User: The target is YscW, a type III secretion system chaperone from the Vibrio harveyi group, possibly just one domain of it.

Target sequence: MLYGWVAFDEYIAPVSTSVDIDVCQVTTERCITVAKQTYQGVQLPVQYSFVIAPIQAGKGEMKIRAVLRSQGEIRASKEEGYIFTQGRVHKDLKLEAYNNN

Starting minibinder, 86 residues: GVSSDTIGAEILEDGLILRLEKDPNNKNKVRVKIEKKPVKDVDKVVKEMDKFLDELEKYPEIRDLFDRKEVLKELKKEAKEILKNN

What is the site like?

Reply: The binder's first strand pairs with the target strand around Lys36 and Thr38 through backbone hydrogen bonds. Its helices and a connecting loop cover a second patch, from target Val51 to Gln56. All structures and binding effects here are computed, and none is measured.

User: Rate the first trial, G1N with F52Q: helps, hurts, or neutral?

Reply: It hurts predicted binding badly. In the starting design, binder Gly1 makes a backbone hydrogen bond with target Gln40, and binder Phe52 rests against target Ile55 and Gln56. The variant has no reliable placement, and this trial cannot separate the two replacements.

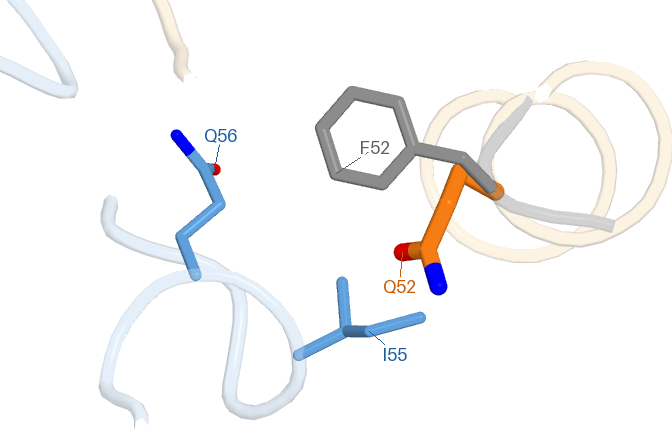
F52Q overlaid on the earlier pose beside target Ile55 and Gln56, with the old side chain gray, the new one orange and target residues blue. Only one of the repeated predictions is pictured each time, with dashes for its possible hydrogen bonds; only those that persist from model to model count as bonds in the text.

User: Any binding benefit from S4H?

Reply: Yes, a predicted benefit. Ser4, in the binder's first strand, only grazes target Lys36 and Gln37. Histidine lies against Gln37, which binder Val2 now contacts too. The larger ring probably supplies surface that serine lacks. This becomes the working design.

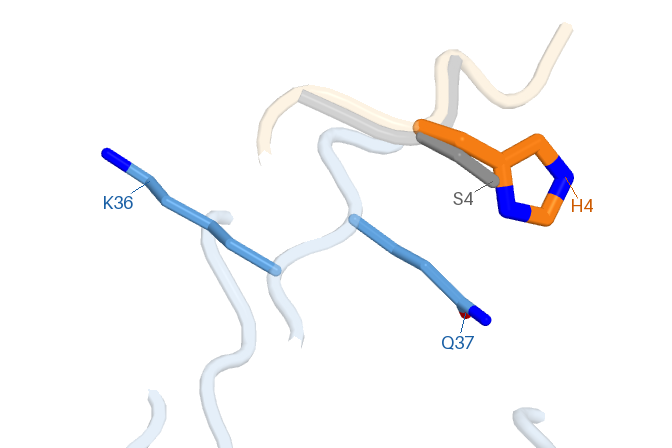
S4H beside target Lys36 and Gln37.

User: Explain briefly how F52Q alone changes binding.

Reply: It severely erodes predicted binding. Glutamine replaces the first-helix ring that covers target Ile55 and Gln56, and no dependable pose emerges. This replacement is damaging by itself, probably because a polar amide is a poor partner for the nonpolar Ile55.

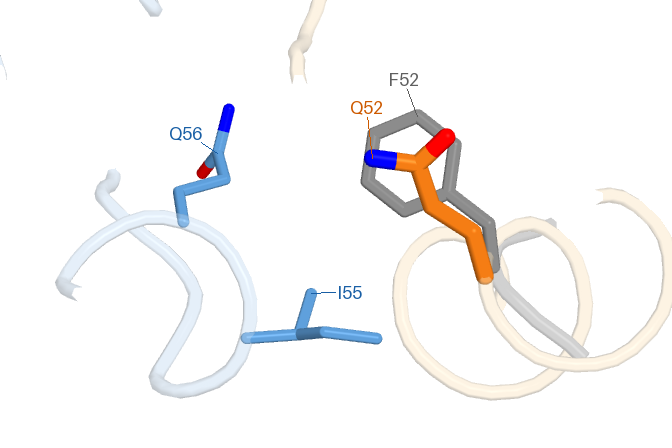
F52Q with target Ile55 and Gln56.

User: Does H4E with G8E help, hurt, or do neither?

Reply: It hurts the prediction greatly. Binder His4 lies against target Gln37, while Gly8, further along the strand, skims target Val34 and Gln56. With two glutamates, the binder's position is uncertain. Losing the ring or crowding a charge into glycine's space could each be responsible.

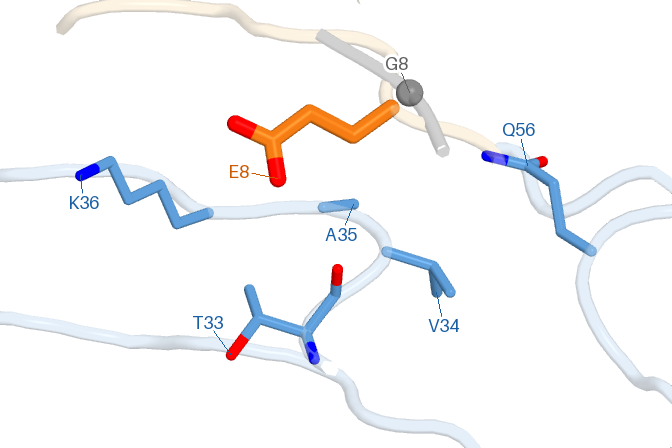
G8E near target Val34, Ala35 and Gln56.

User: Any gain from T6S with Y59A?

Reply: None. It's a major predicted liability. Binder Thr6 contacts target Thr33, Ala35 and Lys36, with a backbone hydrogen bond to the last. Binder Tyr59, in a loop, covers target Val51, Ala53 and Pro54. Both replacements remove carbon surface, which may explain why no convincing complex forms.

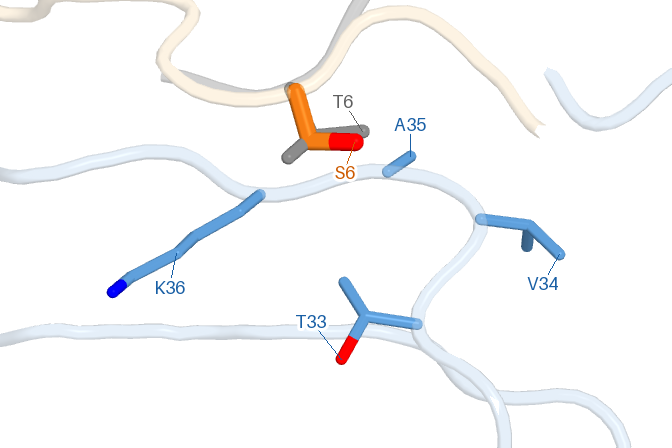
T6S alongside target residues Thr33 to Lys36.

User: What does F52I do to binding?

Reply: It weakens predicted binding. Binder Ile52 keeps target Ile55 but misses Gln56, and binder Leu56 gains contact with Ile55. The strand pairing also frays: binder Thr6 stops leaning on target Lys36, and binder Ala9 and Arg19 lose hydrogen bonds to the backbones of target Val34 and Thr33. Isoleucine preserves a pose where glutamine does not, suggesting that nonpolar character matters and the ring fits best.

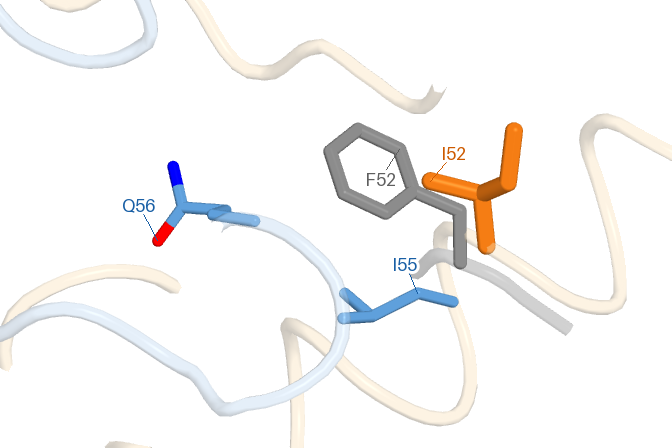
F52I next to target Ile55 and Gln56.

User: How would you rate D5E with L83K?

Reply: It helps, by prediction. Binder Asp5 sits near the like-charged target Asp20 and hydrogen-bonds to target Thr38. Glu5 gives up both but keeps the backbone bond and packing with target Lys36. Binder Phe52 also loses target Gln56. Position 83, in the third helix, has no lasting target contact either way. Eased repulsion is plausible, though neither replacement is isolated. Both join the working design.

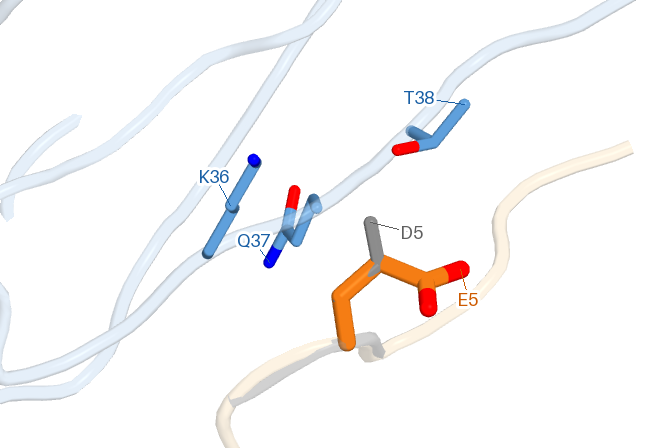
D5E beside target Lys36, Gln37 and Thr38.

User: Is there a benefit from I11K with E61M?

Reply: No, it's a predicted liability. Binder Ile11, in the first strand, touches target Gln25 and Ile32, whereas lysine retains only Ile32. In the second helix, Met61 meets target Val51 just as glutamate does. A flexible, charged side chain may cover Ile32 less well, but methionine could share the blame.

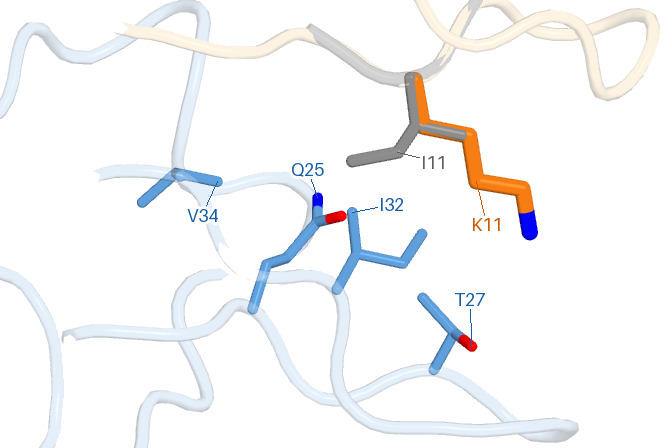
I11K near target Gln25, Ile32 and Val34.

User: How does T6L with G8E change binding?

Reply: It sharply erodes predicted binding. Binder Thr6 nestles along target Thr33 to Lys36, and Gly8 just brushes target Val34 and Gln56. The variant cannot be placed with confidence. Both side chains grow, so crowding is plausible, and leucine lacks threonine's strand-favoring branch near the backbone.

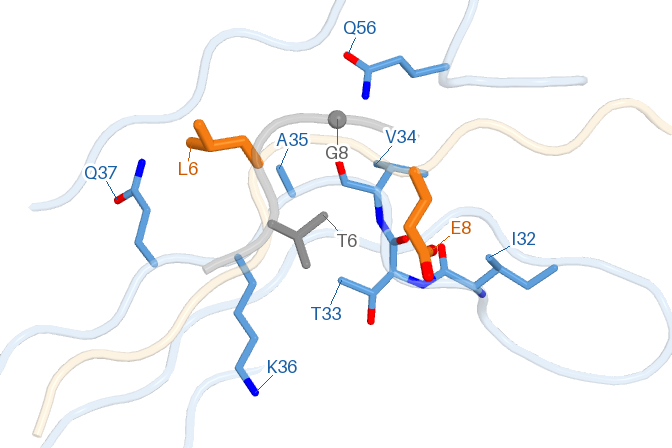
T6L and G8E overlaid on the earlier pose, near target Ile32 to Gln37 and Gln56.

User: S3Q with A9G: helps, hurts, or neutral?

Reply: It hurts heavily in the prediction. Binder Ser3 pairs its backbone with target Thr38. Binder Ala9 touches target Val34, and its backbone hydrogen-bonds to both Val34 and Gln56, linking the two patches. No trustworthy pose remains. Glycine may loosen the strand, though its effect is not isolated.

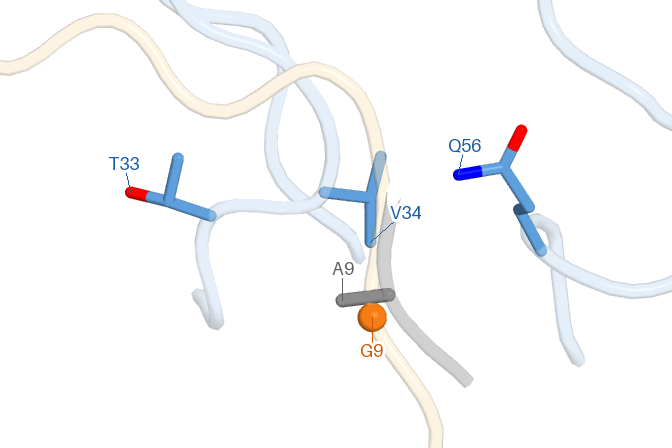
A9G overlaid on the earlier pose, with target Thr33, Val34 and Gln56.

User: Any binding benefit from V2I with R19L?

Reply: None, and the predicted cost is large. Near the binder's tip, Val2 touches target Gln37 and Tyr39, while isoleucine keeps only Tyr39. In the second strand, Leu19 escapes arginine's repulsion with target Arg30 but loses its hydrogen bond to the target Thr33 backbone. Binder Ala9 also loses its bond to target Gln56. These losses apparently outweigh a new salt bridge between binder Glu35 and target Arg30.

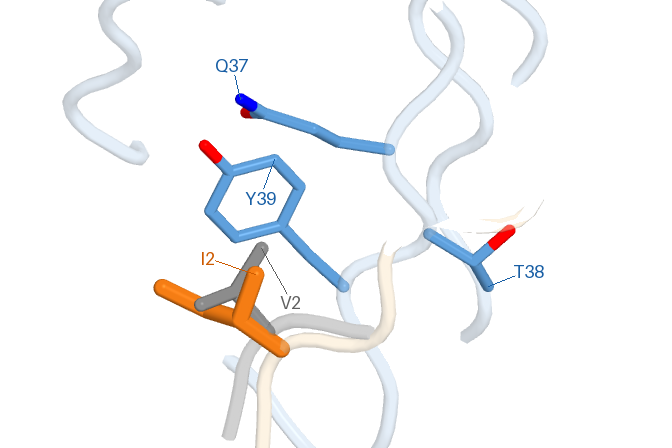
V2I beside target Gln37, Thr38 and Tyr39.

User: How does A9F with I11F affect binding?

Reply: Predicted binding falls steeply. Binder Ala9 fits against target Val34 and Gln56, and Ile11 against target Gln25 and Ile32. With two phenylalanines, no credible arrangement is found. The rings may be too bulky to let the strands pair.

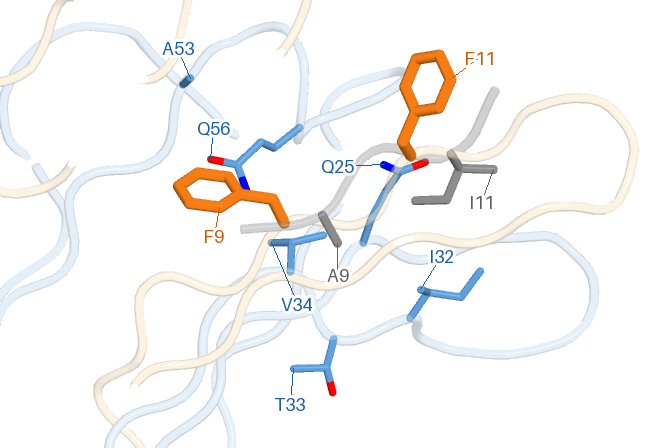
A9F and I11F overlaid on the earlier pose, near target Gln25, Ile32, Val34 and Gln56.

User: What is your rating for A9G with I62F?

Reply: It hurts, with a large predicted loss. Binder Ala9 gives up the methyl group that meets target Val34, and Ile62, on the second helix against target Val51, becomes a ring. The binding geometry is unresolved. Both variants with Gly9 fare this way, which casts suspicion on glycine without clearing the accompanying replacements.

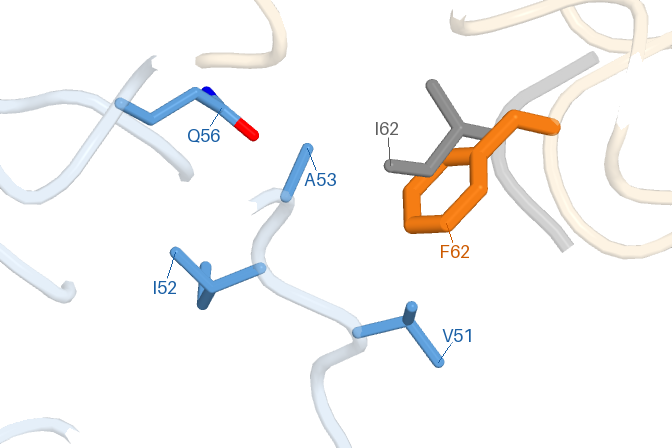
I62F overlaid on the earlier pose, near target Val51, Ile52, Ala53 and Gln56.

User: Does E10I bring any benefit?

Reply: No, it's a predicted liability. Binder Glu10, in the first strand, touches target Ile55, and isoleucine adds Gln56. Binder Phe52 regains Gln56 too, but binder Glu55 shifts from target Ile55 to Ala53, and binder Thr6 loses target Thr33 and Val34. Extra contact on the helical patch seems to come at the strand's expense.

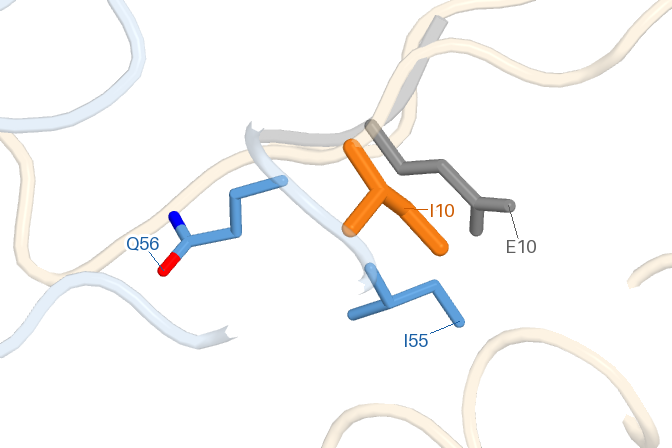
E10I with target Ile55 and Gln56.

User: Briefly, what does S3Q with E61M do to binding?

Reply: It erodes predicted binding greatly. Binder Gln3 keeps the backbone bond to target Thr38, but Met61 lacks glutamate's steady contact with target Val51. Binder Thr6 loses target Thr33 and Val34, and binder Leu56 loses target Gln56, although binder Phe52 regains it. Both trials with Met61 fall behind, making it a suspect.

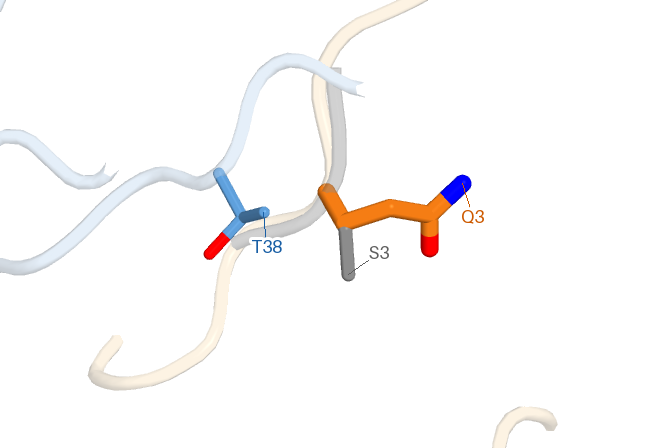
S3Q beside target Thr38.

User: Rate S3Q with G8A: helps, hurts, or neutral?

Reply: It helps predicted binding. Binder Gln3 retains the backbone bond to target Thr38, and Ala8, like glycine, only skims target Val34 and Gln56. Binder Glu5 gains a salt bridge to target Lys36, while binder Thr6 loses target Thr33. The replaced residues' own contacts do not explain the gain. Alanine may steady the strand, but neither replacement is tested alone. Both enter the working design.

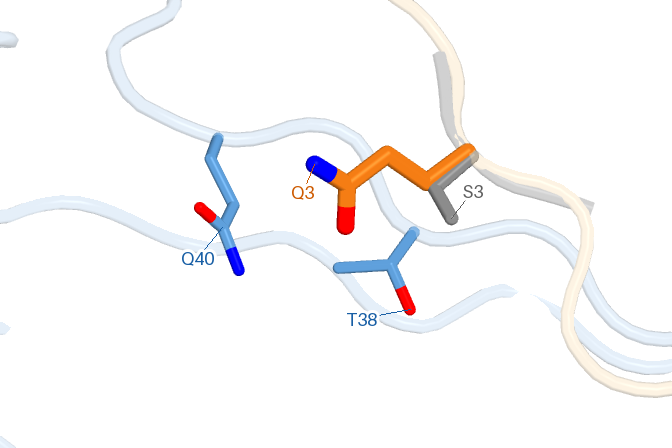
S3Q near target Thr38 and Gln40.

User: Which design comes out best overall?

Reply: The one carrying S3Q, S4H, D5E, G8A and L83K. Its predicted binding is far better than the starting design's, and its modelled interface is confident.

Final sequence: GVQHETIAAEILEDGLILRLEKDPNNKNKVRVKIEKKPVKDVDKVVKEMDKFLDELEKYPEIRDLFDRKEVLKELKKEAKEIKKNN

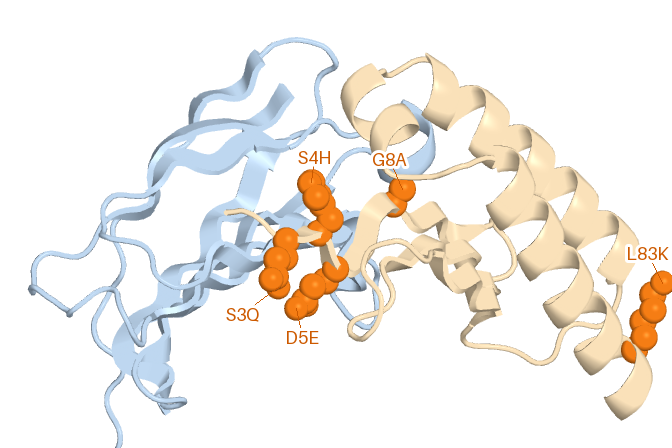
The final complex, with the target pale blue, the binder pale orange and side chains that differ from the start as orange spheres.

User: What does this target want from a binder?

Reply: The predictions favor a strand whose backbone at binder positions 3, 5, 6 and 9 pairs with target Thr38, Lys36 and Val34. Along it, they favor histidine at 4 against target Gln37, threonine at 6, small alanines at 8 and 9, and nonpolar Ile11 over target Ile32. Binder Glu5 can form a salt bridge with target Lys36, although it again lies near target Asp20 in the final model. Binder Arg19 supplies a hydrogen bond to the target Thr33 backbone.

On the other patch, they favor aromatic Phe52 against target Ile55 and Tyr59 across target Val51, Ala53 and Pro54, with binder Glu61 and Ile62 also meeting Val51.

The clearest replacements to avoid are F52Q, F52I and E10I, each tested alone. Paired replacements also argue, less firmly, against glutamate at 8, glycine or phenylalanine at 9, methionine at 61, and resizing the side chain at 6.